# A nanobody against a Rickettsia acetyltransferase

The site on this Rickettsia acetyltransferase family protein mixes greasy side chains with lysine, glutamine and backbone groups, across helices, strands and loops. A binder has to cover the oily parts without leaving the polar ones buried and unpaired. Every structure and outcome here comes from scoring predicted complexes, with nothing measured.

Target sequence: MQPIFTFRVVNFTEKNLSILIADSIGNPTTEKISQVLESYKNTKLHLIGCFIEENLIGIIGIEVLSIQAIIRHISVLKTFRSQGIGKQLILYIISHFTLKKITAETDDSAVNFYRALGFNCEIFEGKYNQRYNCTLHLQ

Starting nanobody: QVQLAESGGGLVQPGGSLRLSCSASGGTSLFLTLGWYRQAPGKQRELVASISLFPFDKTNYADSVKGRFTISRDNVEKRVYLEMNNLKPEDTAVYYCNAKLRRSSYWGQGTQVTVSS

A model of the two together, with the target as the first chain:
Amino acid sequence: MQPIFTFRVVNFTEKNLSILIADSIGNPTTEKISQVLESYKNTKLHLIGCFIEENLIGIIGIEVLSIQAIIRHISVLKTFRSQGIGKQLILYIISHFTLKKITAETDDSAVNFYRALGFNCEIFEGKYNQRYNCTLHLQ
Amino acid sequence: QVQLAESGGGLVQPGGSLRLSCSASGGTSLFLTLGWYRQAPGKQRELVASISLFPFDKTNYADSVKGRFTISRDNVEKRVYLEMNNLKPEDTAVYYCNAKLRRSSYWGQGTQVTVSS
Repeated sequence: MQPIFTFRVVNFTEKNLSILIADSIGNPTTEKISQVLESYKNTKLHLIGCFIEENLIGIIGIEVLSIQAIIRHISVLKTFRSQGIGKQLILYIISHFTLKKITAETDDSAVNFYRALGFNCEIFEGKYNQRYNCTLHLQ
Repeated sequence: QVQLAESGGGLVQPGGSLRLSCSASGGTSLFLTLGWYRQAPGKQRELVASISLFPFDKTNYADSVKGRFTISRDNVEKRVYLEMNNLKPEDTAVYYCNAKLRRSSYWGQGTQVTVSS
């Protein structure tokens, strides 16, 4: 019997939220995590969670600009990785927003996740390391 | 480009069984719906069975096939299947695999199923 995952907008008081935000940013500090959470009060930014039995286990944060979304944050608790939850979070975005394009900027550690989902990922030299601009066209 | 390929069609006697398979290659693996449609000569293409994939698998069947046909999928192999039991002459048609992602719809080339004595 597979567990039932549910998806909804994250309440900022959710247990595990700080851990999931920390996992989705570089060099996390309490101040950076607070700044990220504060940014999601902007109406163009949306923070969606994946839950099992009301426990938050994964997040996707996007910025919506008309028919485009930029993935700003995505993470899944370590014990729940490799179960397709990241894919399900992106499918939520596709099903609940009217989008023609989804983009993400990432690094070597995550680029293959995006490639496996059909994103076209183009390498470039970032300020500190090698980066990728990943794009998925939905039309 | 996403490409879908069907297999498993053929000629079968009434009351017989067939198993159709569909594989996907190329492009995105992000689909919201997988399904089987059929088209008999002179008729419009009609839904036979579908699986909605988000947030959980939910199957849907045409009334004419309920209890006889079963749709399923294999997440690892990226295949979708249609088990067809107790086949009737009215099931004779070209069967098409279909995958949908919001506004995009992808079709296979079809496999012929013929139910005749």

Residues are numbered sequentially along each chain, without an antibody numbering scheme. Each step changes the nanobody and is compared with the best design so far.

## CDR1 near the target's Leu117

What does G27D do, given that Gly27 has no lasting contact with the target? It is predicted to be harmful, and the model cannot place the variant reliably. The loop may need glycine's flexibility or dislike a charge here.

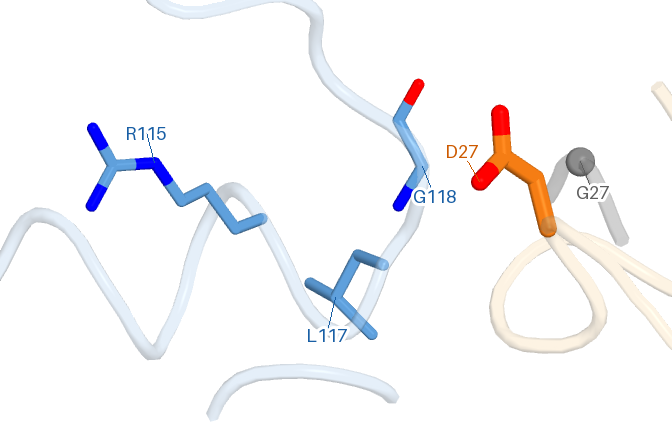
G27D, laid onto the earlier pose near target Arg115, Leu117 and Gly118, with the old side chain gray, the new one orange and target residues blue. Here and below, any dashes link polar atoms that lie close in one sampled model; the discussion ignores those that don't recur across predictions.

Ser29 grazes the target's Lys87, Ala116 and Leu117, so how does S29Q fare? Predicted affinity is about unchanged, and serine stays. Gln29 hydrogen-bonds to target Lys87 and Leu117 through its backbone, which needs no particular side chain.

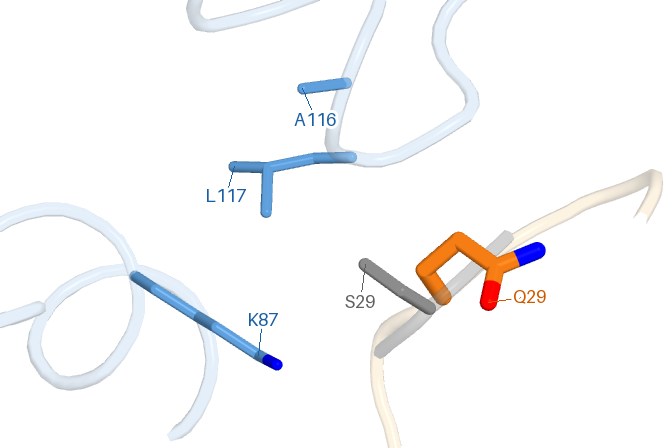
S29Q near target Lys87, Ala116 and Leu117.

## The target's helical face

What follows from L53S + R103H, where Leu53 brushes target Gln88 and Arg103 brushes target Thr98? The pair comes out ahead in the prediction and is kept. The backbones of Ser53 and Phe56 now hydrogen-bond to target Gln88, while His103 makes only light contact. The polar pairing may outweigh some packing lost by Leu32 and Arg102.

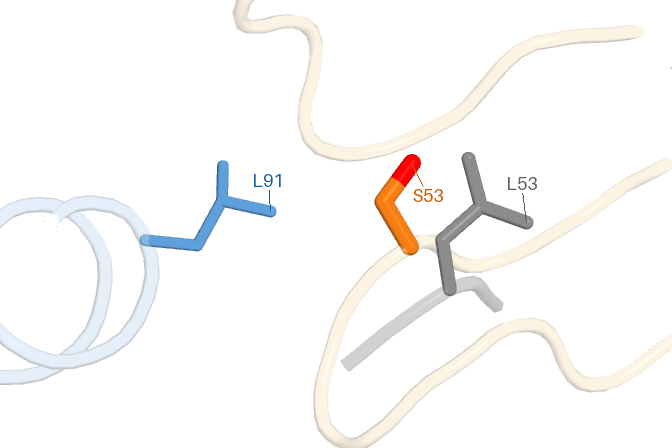
L53S near target Leu91.

Pro55 rests on target Phe7, and Arg102 hydrogen-bonds to the backbone of target Ser95 and Phe97; what about P55N + R102G? Predicted affinity increases, and both changes carry forward. The new residues hardly reach the target and Phe56 loses its hydrogen bond, but His103 settles against target Thr98. The loops may sit more easily, though the contacts do not explain the gain.

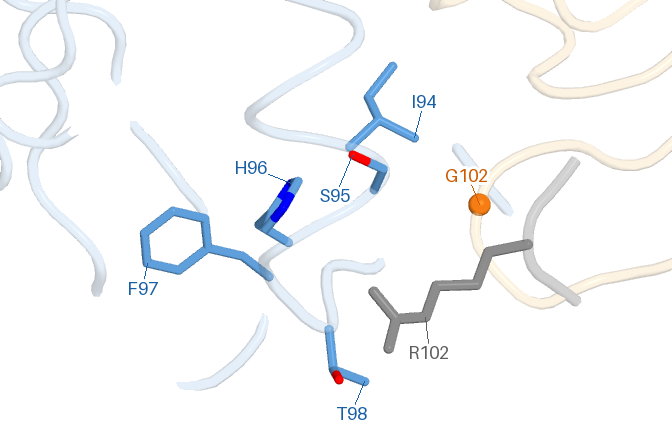
R102G near target Ile94, Ser95, Phe97 and Thr98.

How does S29G + F56N fare, with Ser29 now hydrogen-bonded to target Lys87 and Ala116, and Phe56 lying against target Phe5 and Gln88? The variant is far less likely to bind, by the model, which finds no dependable placement. Losing the aromatic ring is a plausible cause, as is loosening CDR1.

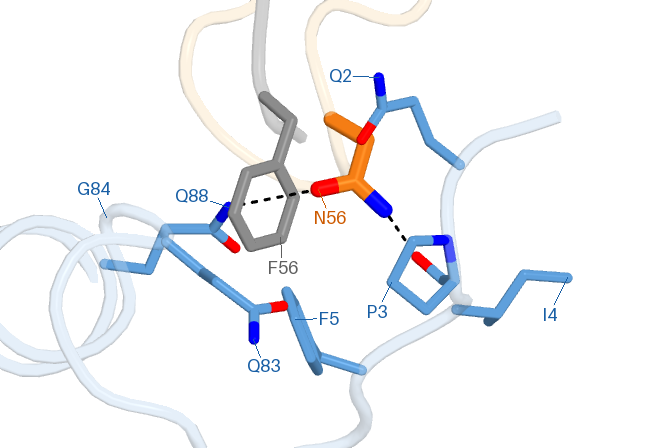
F56N near target Phe5, Gly84 and Gln88.

What about L32Y + F56V, where Leu32 sits against target Ile94 and Ser95, and Phe56 against target Phe5 and Gln88? It comes out far behind in the prediction, with its docking uncertain. Tyrosine may crowd the helix, and valine may be too short to replace the ring.

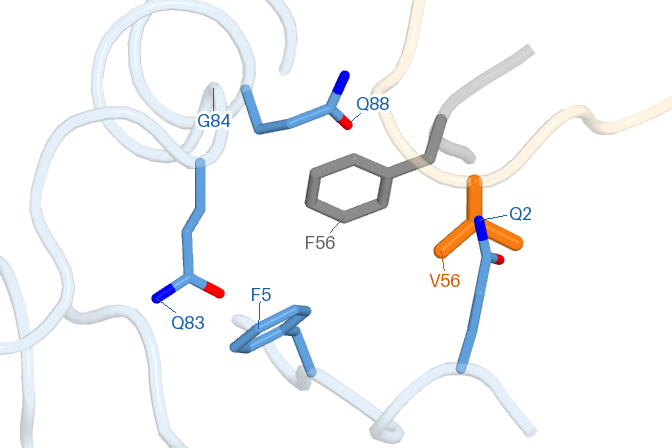
F56V, laid onto the earlier pose near target Phe5, Gly84 and Gln88.

Next is L32F + S53T + F54A: what happens to a design in which Leu32 meets target Ile94 and Ser95, Ser53 bonds to target Gln88, and Phe54 covers target Phe7, Leu91 and Tyr92? Predicted affinity decreases sharply, and no trustworthy complex emerges. Alanine probably leaves a greasy patch uncovered, but the other changes could share the blame.

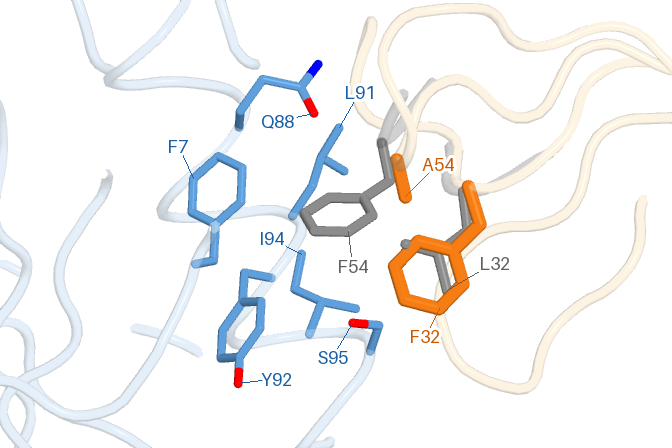
F54A and L32F near target Phe7, Leu91, Tyr92, Ile94 and Ser95.

Leu30 nestles among target Lys87, Ile90, Leu91, Ile94, Leu117 and Leu136, while Leu32 and Phe56 lie as before; what does L30I + L32I + F56M do? It is predicted to be very harmful, leaving the binder's position unresolved. All the replacements are hydrophobic, so shape seems to matter: isoleucine branches closer to the backbone than leucine, and methionine has no flat ring.

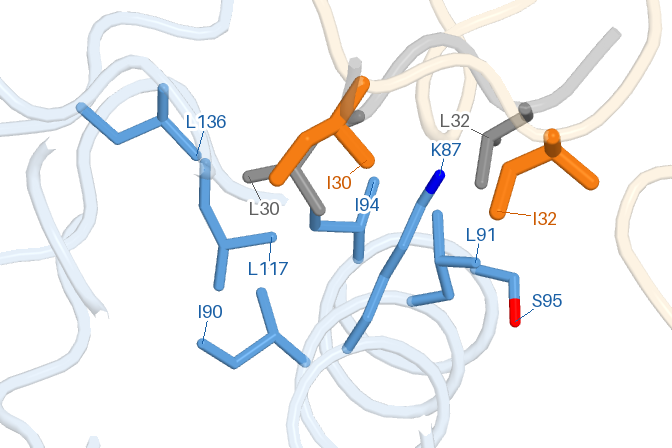
L30I and L32I near target Leu91, Ile94, Ser95 and Leu117.

How about L30M + L101T + Y106H, with Leu30 in that same pocket, Leu101 against target Leu138 and Tyr106 skimming target Gln139? This set comes out behind in the prediction. Met30 keeps target Leu91, Leu117 and Leu136 but loses the rest of the pocket. Thr101 trades packing for a hydrogen bond to the backbone of target Leu138, and His106 loses contact. Thinner hydrophobic cover is the likely cost.

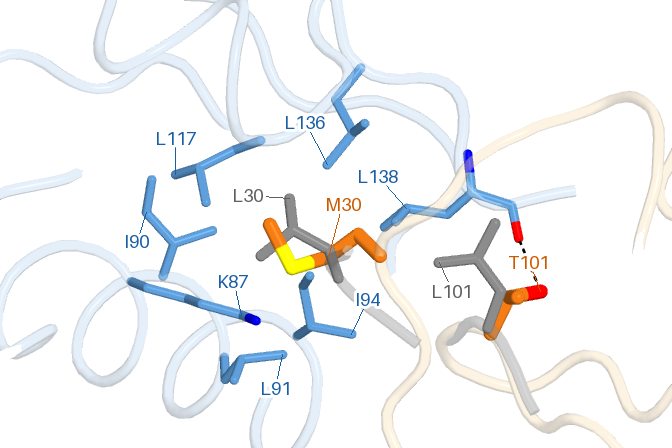
L30M and L101T near target Leu91, Ile94, Leu117 and Leu138.

## CDR2 and the rim of the site

What does F54L do by itself, given that Phe54 covers target Phe7, Leu91 and Tyr92? It is predicted to be helpful and is kept. Leu54 gives up target Phe7 but holds Leu91 and Tyr92, suggesting that a smaller hydrophobic group fits this part of the helix better.

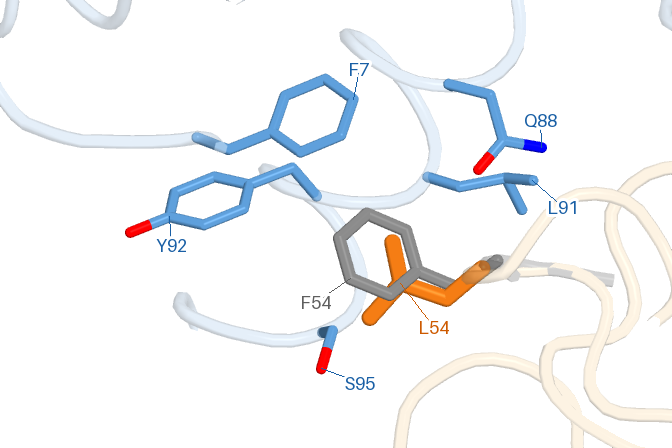
F54L near target Phe7, Leu91 and Tyr92.

Thr28 hydrogen-bonds to the backbone of target Leu117, Thr33 makes no regular contact, and Ser104 grazes target Gln139; how does T28S + T33A + S104T fare? The model finds it more likely to bind, so it becomes the best design so far. Ser28 gives up the hydrogen bond, and none of the new residues grips the target. Leu32 regains target Leu91, so the benefit may be indirect.

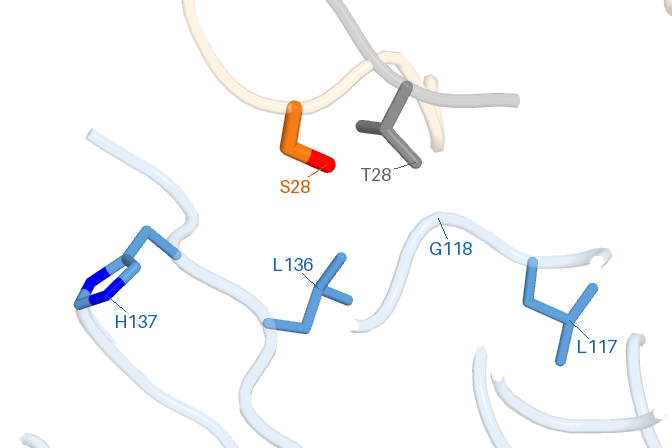
T28S near target Leu117, Leu136 and His137.

Lys58 stays clear of the target, so what comes of K58R? It is predicted to be harmless but no help, and lysine stays. Arg58 also stays clear and keeps the positive charge, which may explain the tie, although Leu32 slips off target Leu91.

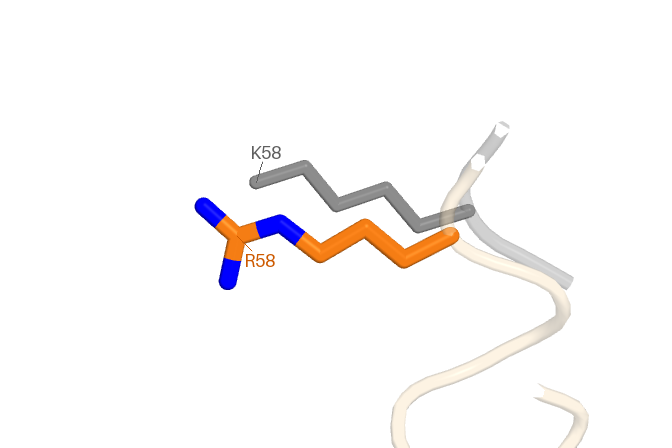
K58R, with no target residue close enough to be drawn.

What about L54I + F56I, where Leu54 leans on target Leu91 and Phe56 on target Phe5 and Gln88? Predicted affinity decreases steeply. Ile54 only brushes target Gln88 and Ser95, and Ile56 shifts to target Gln2. Early branching may keep both from filling the old positions.

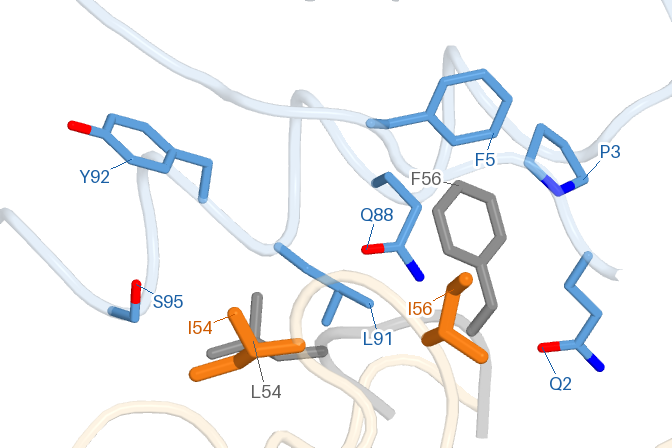
F56I and L54I near target Gln2, Phe5, Gln88 and Leu91.

## The loops around the helix

Ser28 lightly touches target Leu136 and His137, and Leu101 meets target Leu138; what does S28G + L101F do? The prediction comes out about level, and the pair is not kept. Gly28 grazes target Leu117, while Phe101 still meets target Leu138, so this spot seems to accept either hydrophobic shape.

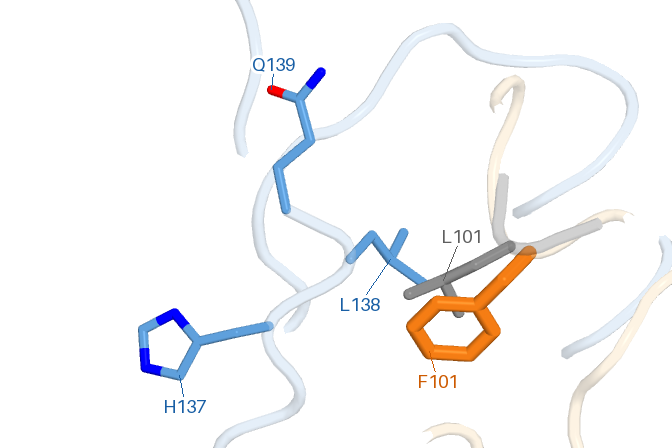
L101F near target His137, Leu138 and Gln139.

How does S53N + H103Q fare, when Ser53 bonds to target Gln88 and His103 now bonds to the backbone of target Phe97? The variant is less likely to bind, by the model. Asn53 keeps its backbone bond and adds contact with target Leu91, but Gln103 merely rests against target Thr98. The lost histidine bond may be the cost, along with Leu30 leaving target Leu136.

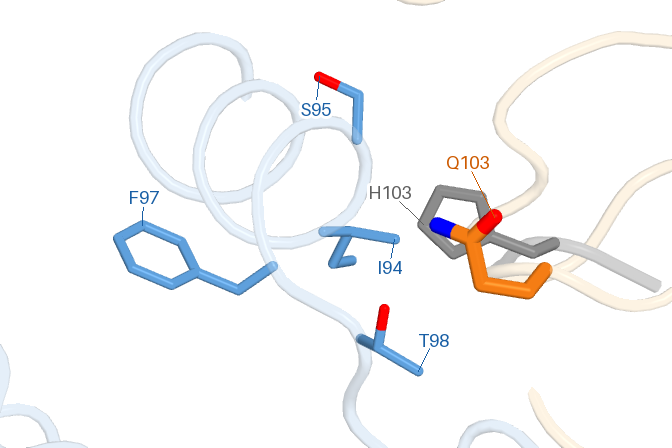
H103Q near target Ser95, Phe97 and Thr98.

And S53V + N55D, where the backbone of Ser53 bonds to target Gln88 and Asn55 brushes it? Predicted affinity holds about steady, so the earlier design stands. Val53 keeps the bond, Asp55 still just brushes the glutamine, and Leu54 adds a backbone bond to it. This pairing apparently does not need serine's hydroxyl.

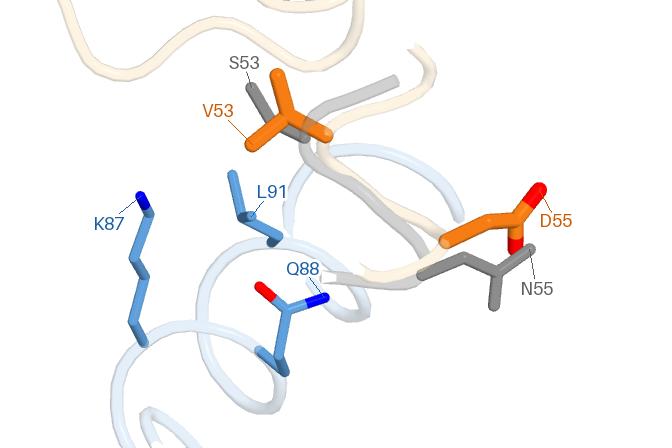
S53V and N55D near target Lys87, Gln88 and Leu91.

With His103 bonded to the backbone of target Phe97 and Tyr106 skimming target Gln139, what does H103V + Y106D do? It is predicted to be harmful. Val103 only grazes target Thr98, and Asp106 loses contact. Valine's side chain cannot hydrogen-bond, a likely reason, though the tyrosine may matter too.

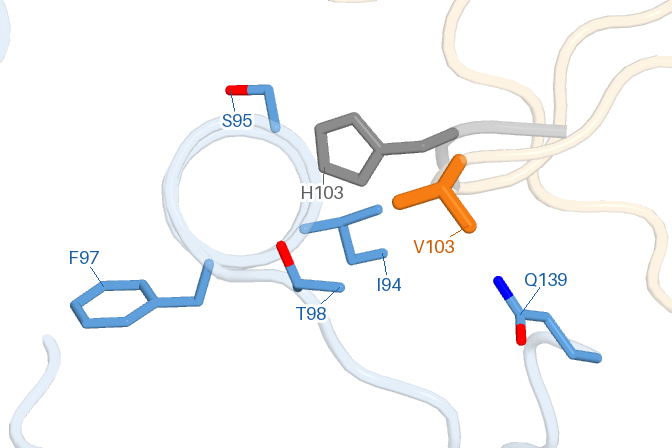
H103V near target Phe97, Thr98 and Gln139.

Leu34 has no lasting contact with the target, so what comes of L34M? It comes out ahead in the prediction and is kept. Met34 makes no contact either, yet Ser53 now meets target Leu91, Phe56 reaches target Gly84, and framework Glu77 forms a salt bridge with target Lys87. Repacking within the nanobody may have adjusted how it sits.

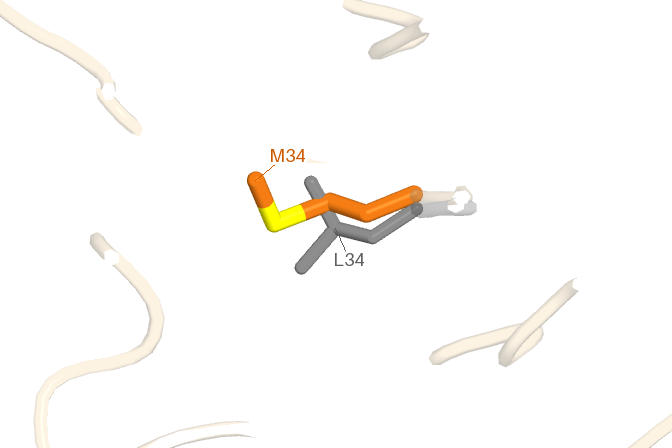
L34M, with no target residue close enough to be drawn.

## What this target wants

The best design overall carries T28S + T33A + L34M + L53S + F54L + P55N + R102G + R103H + S104T. It comes out far ahead of the start in the prediction, with a confidently modelled interface.

Final nanobody: QVQLAESGGGLVQPGGSLRLSCSASGGSSLFLAMGWYRQAPGKQRELVASISSLNFDKTNYADSVKGRFTISRDNVEKRVYLEMNNLKPEDTAVYYCNAKLGHTSYWGQGTQVTVSS

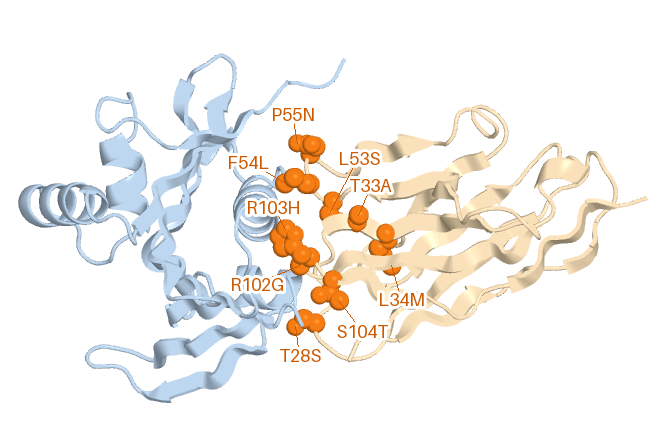
The whole final complex, with the target pale blue, the binder pale orange and side chains that differ from the start as orange spheres.

The predictions favor leucines at binder positions 30, 32 and 54, covering target Leu91 and its neighbors Tyr92, Ile94, Leu117 and Leu136. They also favor Phe56 against target Phe5 and Gln88, and leucine or phenylalanine at 101 against target Leu138.

Around that core, they favor CDR2 backbone hydrogen bonds to target Gln88, with serine or valine tolerated at 53, and His103 bonding to the target's backbone around Phe97. Binder Glu77 pairs with target Lys87, although binder Arg73 leaves a like charge nearby. Met34 appears to help from behind the interface.

The predictions argue against aspartate at 27 and against replacing Leu30, Leu32, Phe56 or His103, even with something chemically similar. Those replacements always came with other changes, so their individual costs remain uncertain.